The target is an anti-sigma factor antagonist from Deferribacterales.

Target sequence: MWEYKNEGGITTVITPPKSINYDTLEDFRKLVRELAESGCVKAVINMNRTIYIDSSGLGTLVKAAADLRHSGGDLRLAAVSPGITDILRITSLHKVLKVYKDTESALKSYG

Starting nanobody, numbered sequentially along the chain: DVQLVESGGGLVQPGGSLRLSCAASGRTSDVVMTGWFRQAPGKEREFVVAIGLSNRTEDAVSLEGRFTISRDNAKNTVYLQINSLRPEDTAVYYCASAERYTVGRRITPSSFDYWGQGTLVTVSS

Modelled complex:
Amino acid sequence: MWEYKNEGGITTVITPPKSINYDTLEDFRKLVRELAESGCVKAVINMNRTIYIDSSGLGTLVKAAADLRHSGGDLRLAAVSPGITDILRITSLHKVLKVYKDTESALKSYG
Amino acid sequence: DVQLVESGGGLVQPGGSLRLSCAASGRTSDVVMTGWFRQAPGKEREFVVAIGLSNRTEDAVSLEGRFTISRDNAKNTVYLQINSLRPEDTAVYYCASAERYTVGRRITPSSFDYWGQGTLVTVSS
């Protein structure tokens, strides 16, 4: 299940489930749509509890980042495990998705 | 901290309508969800309706169609419109807000961090 909280009025910290897979991605898409519509378009994904992500999850994160960028924001990753970091490198998605050591660093990146 | 103050309760005739207000103050920029609950005498507090960061809403299925939530962001105020009032709608109505929410989880009182004092709605028989 996807948890979220707002930080400082315009940034949102989102905490994914342990595994990001097809079964939970519709809830995430609904959340991204809500963020875009509400103007809370600066998001941080706190990956500290996430140990698995499949190709549909990666594609959904990329699309969410693009959608939020079109609305004047972004989607940035924090606390990504070494295994998932390797996947981002192998797929070249580290060139598309901004990754930070922790949630604090990612939040500070927005200003 | 967030402070919530409900208003608009009172005595109404069956079939009438009433609009309740929930004025929010304090650190309201961190709120991600605001909802209405009600508690009839001798019963547990039950979920009525909630509104998230956008204008999208979540309703209690058992109350279909008579309860509408809306928001005025300029006033930091959330409203509950109650139509076609019935004696069984007599209850204390509570406004609640949350700074954290889990998508897909059932909405319960434990989902909310801040609560108003409540406003009494009495529907005459």
């Amino acid at each position: 299940m996807w948890e979220y909280k707002n930080e400082g009025g315009i940034t949102t910290v989102i905490t994914p489930p342990k595994s990001i897979n097809y079964d939970t991605l519709e809830d995430f898409r609904k959340l991204v749509r809500e963020l875009a519509e509400s103007g809370c378009v600066k998001a941080v994904i706190n990956m500290n509890r996430t140990i698995y992500i499949d190709s549909s999850g990666l594609g959904t994160l990329v699309k969410a980042a693009a959608d939020l960028r079109h609305s004047g924001g972004d989607l940035r990753l924090a606390a990504v495990s070494p295994g998932i970091t390797d996947i981002l490198r192998i797929t070249s998605l580290h060139k598309v998705l901004k990754v930070y050591k922790d949630t604090e660093s990612a939040l500070k990146s927005y200003g | 901290d967030v402070q919530l103050v409900e208003s608009g309760g009172g005595l109404v005739q069956p079939g009438g309508s009433l609009r309740l207000s929930c004025a929010a103050s304090g650190r309201t920029s961190d709120v991600v969800m605001t909802g209405w609950f009600r508690q009839a005498p001798g019963k547990e507090r039950e979920f009525v309706v909630a509104i998230g960061l956008s204008n999208r809403t979540e309703d209690a299925v058992s109350l279909e169609g008579r309860f509408t939530i809306s928001r005025d962001n300029a006033k930091n105020t959330v409203y509950l419109q109650i139509n076609s009032l019935r004696p069984e709608d007599t209850a204390v109505y509570y406004c609640a807000s949350a700074e954290r929410y889990t998508v897909g989880r059932r909405i319960t009182p434990s989902s909310f961090d801040y609560w108003g004092q409540g406003t009494l709605v009495t529907v005459s028989s």

All structures and binding changes here come from a computational model, and none is measured.

## Candidate 1: position 53

The first substitution is L to R at position 53, in the binder's CDR2. The leucine rests against target Y4 and E34, with a backbone hydrogen bond to E34.

The substitution greatly enhances predicted affinity, and this candidate becomes the parent for further changes. R53 keeps the backbone bond, hydrogen-bonds to the backbone of target G9 and lies against target C40. Binder S54 gains a hydrogen bond to E34, while binder S29 loses its bond to target N6. Arginine's length and polar tip probably let it reach a loop backbone that leucine cannot engage.

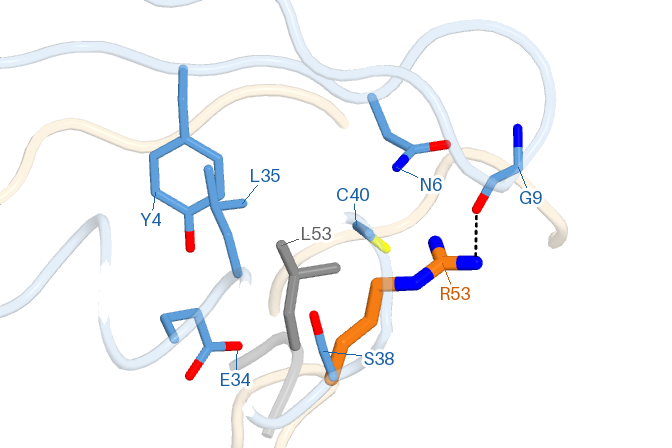
L to R at position 53, with the old side chain gray, the new one orange, and target residues including Y4, G9, E34 and C40 blue. These views use one predicted model apiece and draw its polar contacts as dashes; the text goes by what most predictions agree on, which may be fewer bonds.

## Candidate 2: positions 52 and 103

This candidate pairs G to N at position 52 with V to F at position 103. The glycine only grazes target E34. The valine, in CDR3, bonds backbone to backbone with target W2 and sits against target Y4, D27 and L31.

With both present, the binder's hold is expected to loosen, so the parent stays. N52 hydrogen-bonds to E34 and F103 adds packing against W2, but binder R53 and S54 lose their backbone bonds to E34. A disturbed CDR2 may outweigh the gains, though neither substitution can be blamed alone.

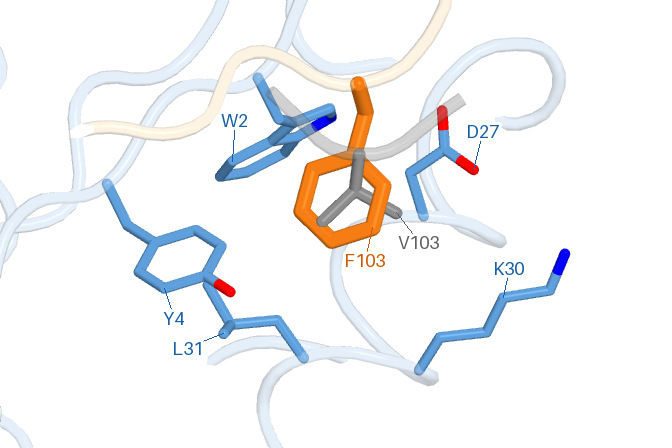
V to F at position 103, among target W2, Y4, D27 and L31.

## Candidate 3: positions 54 and 56

The substitutions are S to Y at position 54 and R to K at position 56. The serine hydrogen-bonds to target E34 and nestles against E34, E37 and S38 on the target helix. The arginine forms a salt bridge with E37 and touches the like-charged target R33.

In the computational screen, the pair is predicted to weaken binding sharply, and it is dropped. The model cannot place this binder reliably, so there are no new contacts to read. Tyrosine may be too bulky for serine's place, but the lysine could also contribute.

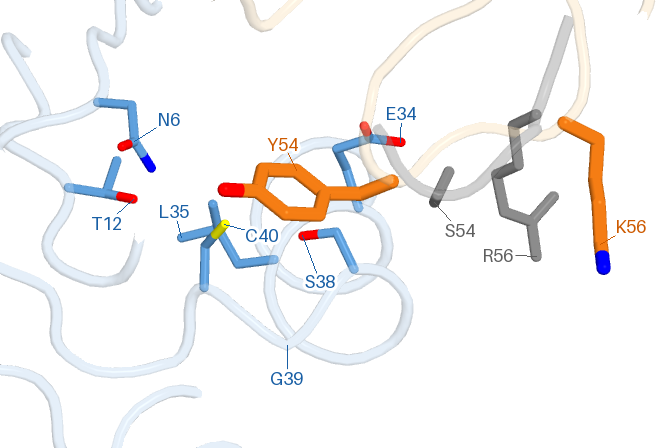
S to Y at position 54 and R to K at position 56, laid onto the parent's pose near target E34, L35 and S38.

## Candidate 4: positions 30 and 104

Here D to G at position 30 accompanies G to N at position 104. The aspartate, in CDR1, hydrogen-bonds to the backbone of target G8 and G9, and binder G104 brushes target D27.

Together they make modelled binding much weaker, and neither is kept. G30 gives up the loop bonds, while N104 gains one to D27. Binder R53 also loses its backbone bond to target E34, and CDR2 loses some packing on the helix. Adding a glycine to one loop and removing one from another may alter the shapes both prefer.

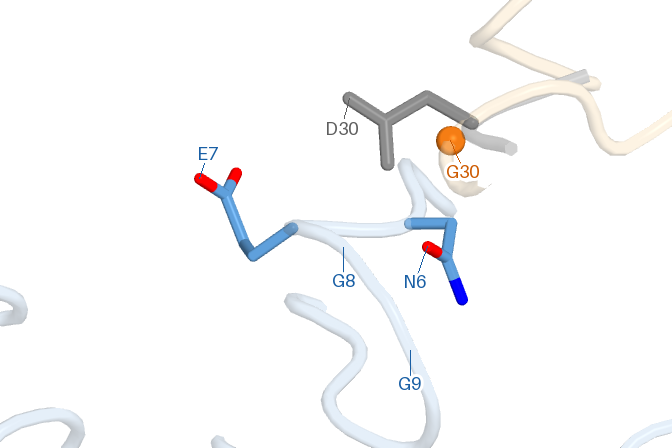
D to G at position 30, beside target N6, E7, G8 and G9.

## Candidate 5: positions 30 and 54

D to G at position 30 now comes with S to I at position 54. In the parent, the aspartate bonds to target G8 and G9, and the serine to target E34.

The pair greatly reduces predicted affinity and is set aside. No dependable binding arrangement emerges. Isoleucine replaces a small hydrogen-bonding side chain with a branched hydrocarbon, a plausible cost that cannot be separated from the glycine's effect.

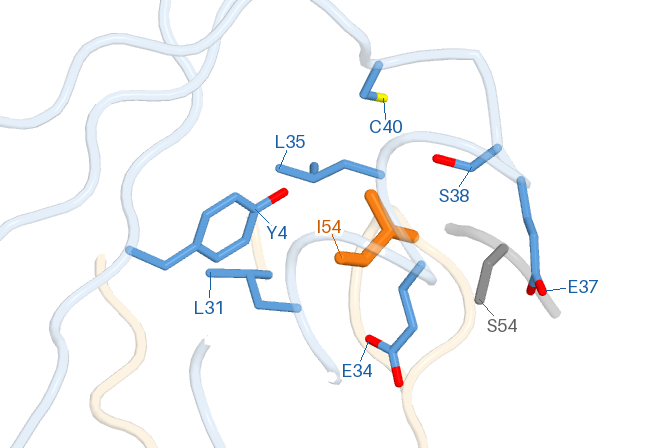
S to I at position 54, near target E34, E37 and S38.

## Candidate 6: positions 30 and 101

This candidate combines D to S at position 30 with Y to V at position 101. The aspartate holds the backbone of target G8 and G9. The tyrosine lies against target Y4, and their backbones share a hydrogen bond.

Provided both are present, the binder's hold is expected to tighten, and this becomes the parent. S30 only skims target N6, while V101 keeps the tyrosine's contacts. Binder E99 gains a backbone bond with N6, and binder V103 and R53 add packing against target W2 and S38 respectively. Valine favors extended backbones and may help CDR3 pair with the target strand, although its effect is not isolated. The aspartate's bonds appear dispensable in this setting.

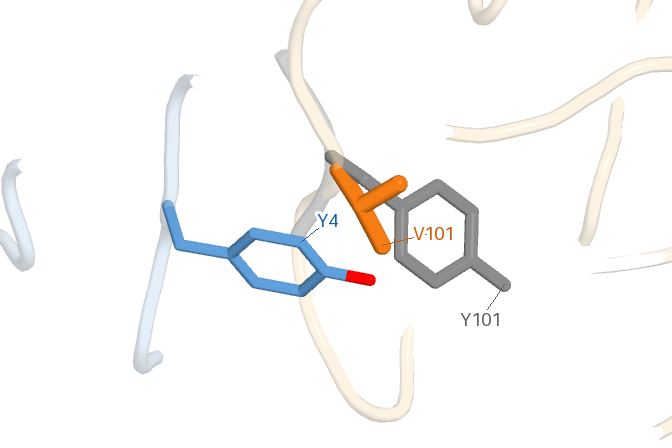
Y to V at position 101, against target Y4.

## Candidate 7: position 102

The substitution is T to K at position 102, where the threonine touches target M1.

It is predicted to leave binding about unchanged, so the threonine stays. K102 still touches M1 and also reaches target E3, but forms no salt bridge. The added contact is probably too loose to matter.

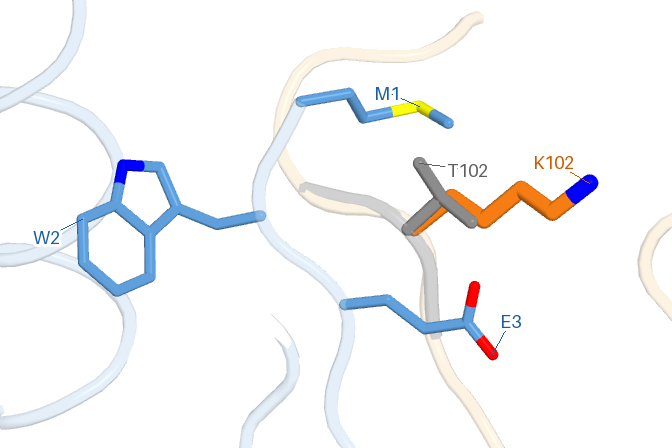
T to K at position 102, with target M1, W2 and E3.

## Candidate 8: position 29

S to H at position 29 replaces a serine in glancing contact with target N6 and G9.

Histidine makes computed binding little different and is not adopted. H29 settles against target G8, while binder R53 loses contact with target S38 and binder E99 loses its backbone bond with N6. The gain and losses may offset one another.

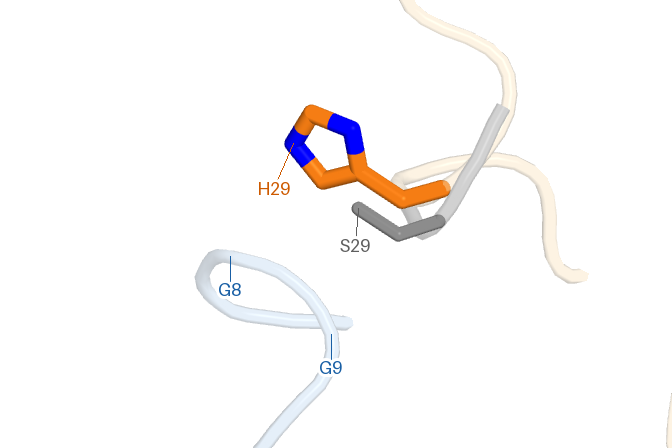
S to H at position 29, beside target G8 and G9.

## Candidate 9: position 53

Next is R to G at position 53. The arginine hydrogen-bonds to target G9 and E34 and lies along target S38 and C40.

The substitution reduces predicted affinity severely, and the parent keeps its arginine. The model finds no convincing complex. Glycine has no side chain to reach the target loop and may also loosen CDR2, which supports reading R53 as an anchor.

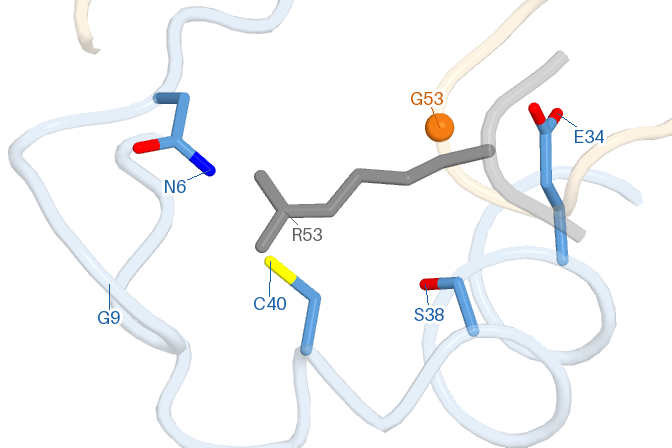
R to G at position 53, with target G9, E34, S38 and C40.

## Candidate 10: position 52

G to D at position 52 changes a glycine that makes only faint contact with target E34.

With aspartate present, the binder's hold is expected to loosen greatly, and the parent stands. The binder's placement becomes uncertain. Repulsion is a likely cause, since the substitution would put a carboxylate beside the negatively charged E34.

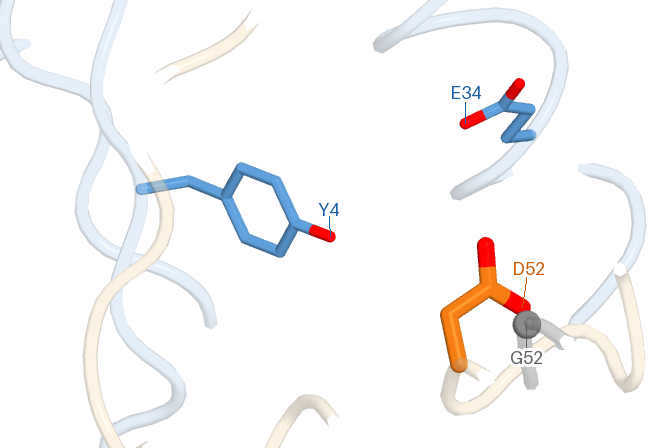
G to D at position 52, near target Y4 and E34.

## Candidate 11: position 54

The substitution is S to R at position 54. The serine bonds to target E34 through both backbone and side chain, and sits against target E37 and S38.

The screen predicts far weaker binding, so the serine stays. No trustworthy pose results, even though arginine's charge would seem to suit these glutamates. Every larger residue tried here belongs to a much weaker candidate, and this single substitution suggests that fit matters more than charge.

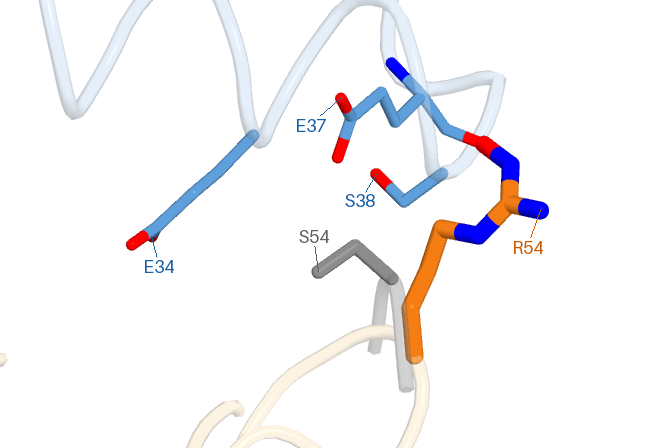
S to R at position 54, facing target E34, E37 and S38.

## Candidate 12: position 52

This candidate carries G to F at position 52, where the glycine scarcely meets target E34.

Phenylalanine makes predicted binding stronger, and the candidate becomes the parent. F52 rests against E34, and binder R56 forms a salt bridge with E34 while leaving target R33. Binder R53 loses its backbone bond to E34. The ring probably fills unused space without aspartate's charge or asparagine's polarity, and the better charge pairing of R56 may add to the gain.

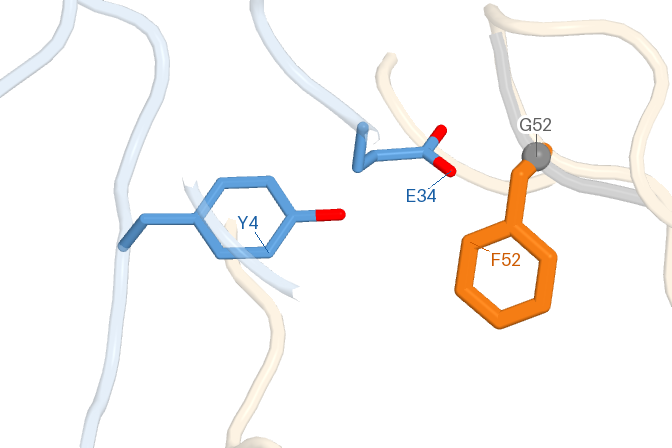
G to F at position 52, near target Y4 and E34.

## Candidate 13: position 100

R to S at position 100 replaces an arginine lying against target K5.

The substitution is roughly neutral for predicted affinity and is not carried forward. S100 still touches K5, which suggests that this contact needs neither arginine's length nor its charge.

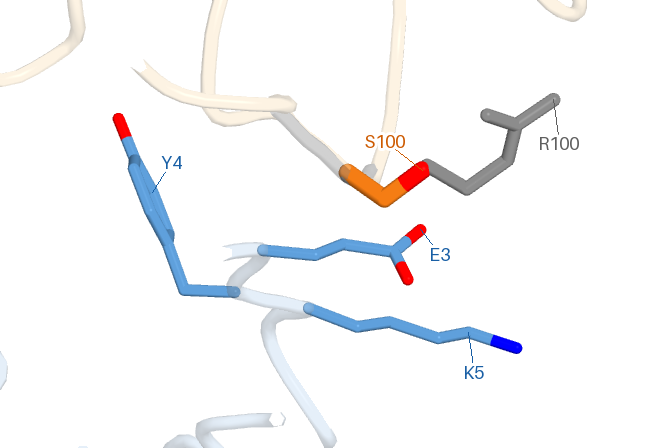
R to S at position 100, alongside target E3, Y4 and K5.

## Candidate 14: positions 32 and 101

The substitutions are V to F at position 32 and V to T at position 101. Binder V32 sits against target Y4 and N6, while binder V101 touches Y4 and bonds to its backbone.

With both in place, the modelled hold loosens markedly, and both valines stay. F32 touches Y4 and target E34 but no longer N6, and T101 keeps the valine's contacts. Binder S54 loses its backbone bond to E34, although binder E99 gains a salt bridge with target K5. The ring may crowd CDR2, or threonine's hydroxyl may suit Y4 poorly; this pair cannot distinguish the two.

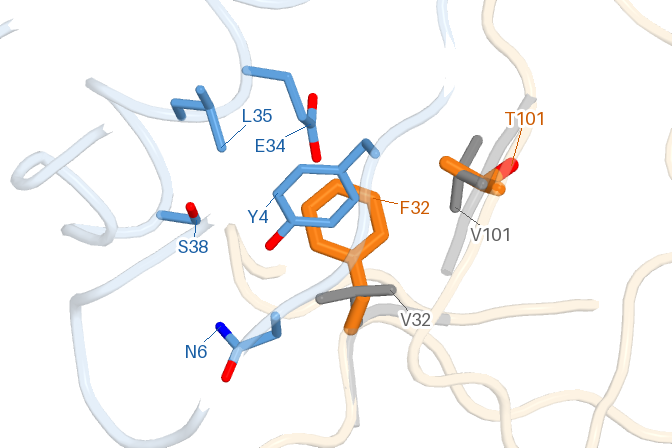
V to F at position 32 and V to T at position 101, with target Y4, N6 and E34.

## Candidate 15: positions 99 and 101

E to A at position 99 comes with V to L at position 101. The glutamate and valine pair their backbones with target N6 and Y4 respectively, and the valine also leans on Y4.

The combination is predicted to weaken binding and is dropped. Both new residues keep those contacts, and binder T102 adds one with target E3, so the contacts do not explain the loss. Removing a negative charge near target K5, or losing valine's strand preference, might contribute.

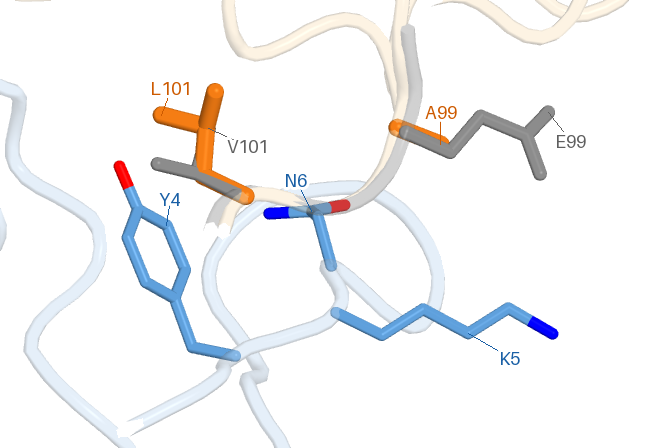
E to A at position 99 and V to L at position 101, along target Y4, K5 and N6.

## Candidate 16: position 103

The substitution is V to I at position 103. The valine bonds to the backbone of target W2 and nests among target W2, Y4, D27 and L31.

Isoleucine makes essentially no difference to computed binding, so the valine remains. I103 makes the same contacts. Elsewhere, binder CDR3 gains polar contacts with target E3 and K5, while CDR2 loses some of its grip on target E34. The site seems to accept an extra methyl group without net benefit.

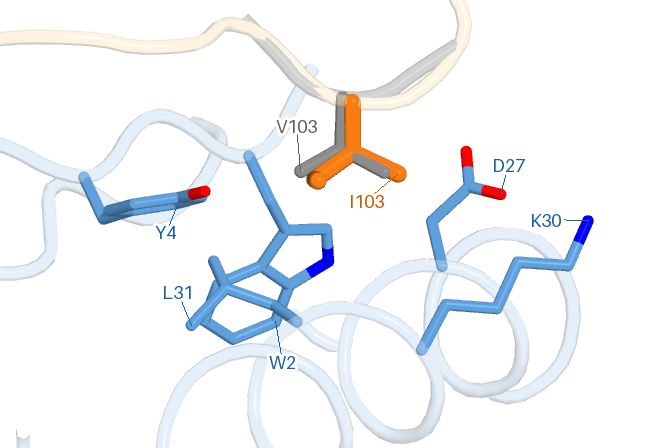
V to I at position 103, among target W2, Y4, D27 and L31.

## Candidate 17: position 29

S to E at position 29 changes the serine that skirts target N6 and G9.

The substitution is about neutral for predicted affinity, and the parent is retained. E29 is just as marginally engaged, so its charge probably faces solvent.

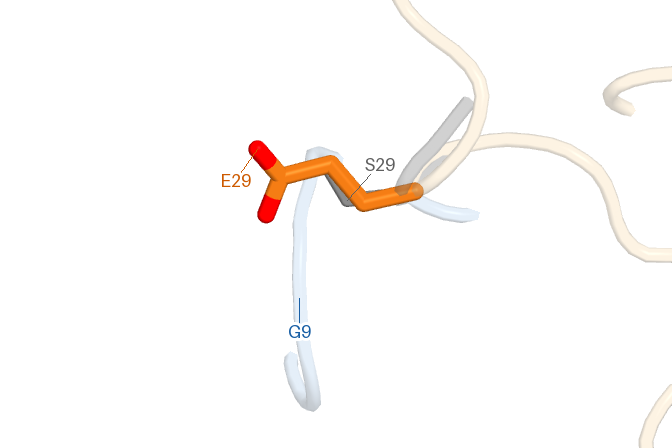
S to E at position 29, near target G9.

## Candidate 18: position 29

Here the substitution is S to M at position 29, again replacing light contact with target N6 and G9.

With methionine present, the binder's hold is expected to stay much the same, and the serine is kept. M29 rests against target G9, but this surface is probably too shallow to reward a hydrophobic side chain.

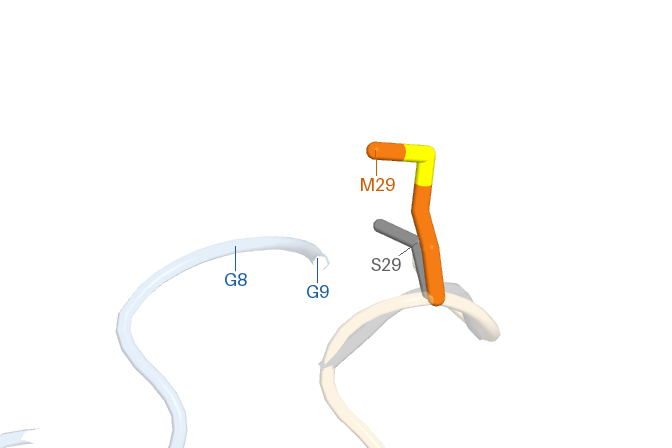
S to M at position 29, beside target G8 and G9.

## What the predictions favor

The best design is candidate 12, with a confidently modelled interface and far stronger predicted binding than the start. It carries D to S at position 30, G to F at position 52, L to R at position 53 and Y to V at position 101.

Final sequence: DVQLVESGGGLVQPGGSLRLSCAASGRTSSVVMTGWFRQAPGKEREFVVAIFRSNRTEDAVSLEGRFTISRDNAKNTVYLQINSLRPEDTAVYYCASAERVTVGRRITPSSFDYWGQGTLVTVSS

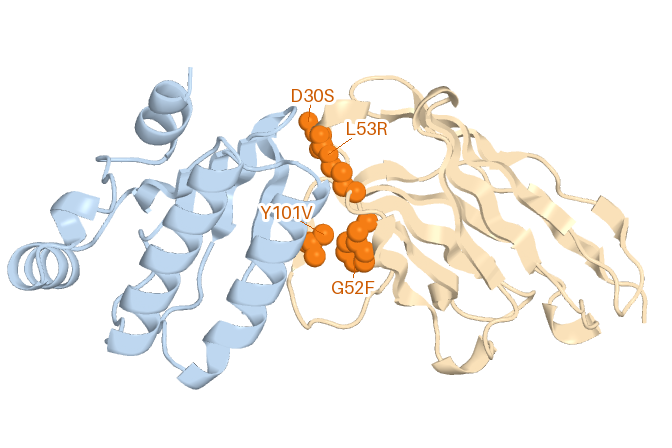
The final complex, with the target pale blue, the binder pale orange, and side chains that differ from the start as orange spheres.

The predictions favor a CDR2 fitted closely to the target helix around E34. That means phenylalanine at binder position 52 to cover E34, arginine at 53 to reach target G9, S38 and C40, and a small hydrogen-bonding serine at 54. Binder R56 supplies a salt bridge to E34.

They also favor a CDR3 whose backbone, at positions 99, 101 and 103, pairs with target N6, Y4 and W2. Compact hydrophobic side chains suit the surface around Y4: valine at binder positions 32 and 101, and valine or isoleucine at 103. Binder positions 29, 100 and 102 tolerate the substitutions tried but offer no predicted gain.

The clearest things to avoid in the binder are an acid at 52, loss of the side chain at 53 and bulk at 54. Glycine at 30, phenylalanine at 32 or 103, and threonine or leucine at 101 also warrant caution, though each appears only alongside another substitution that may account for the predicted loss.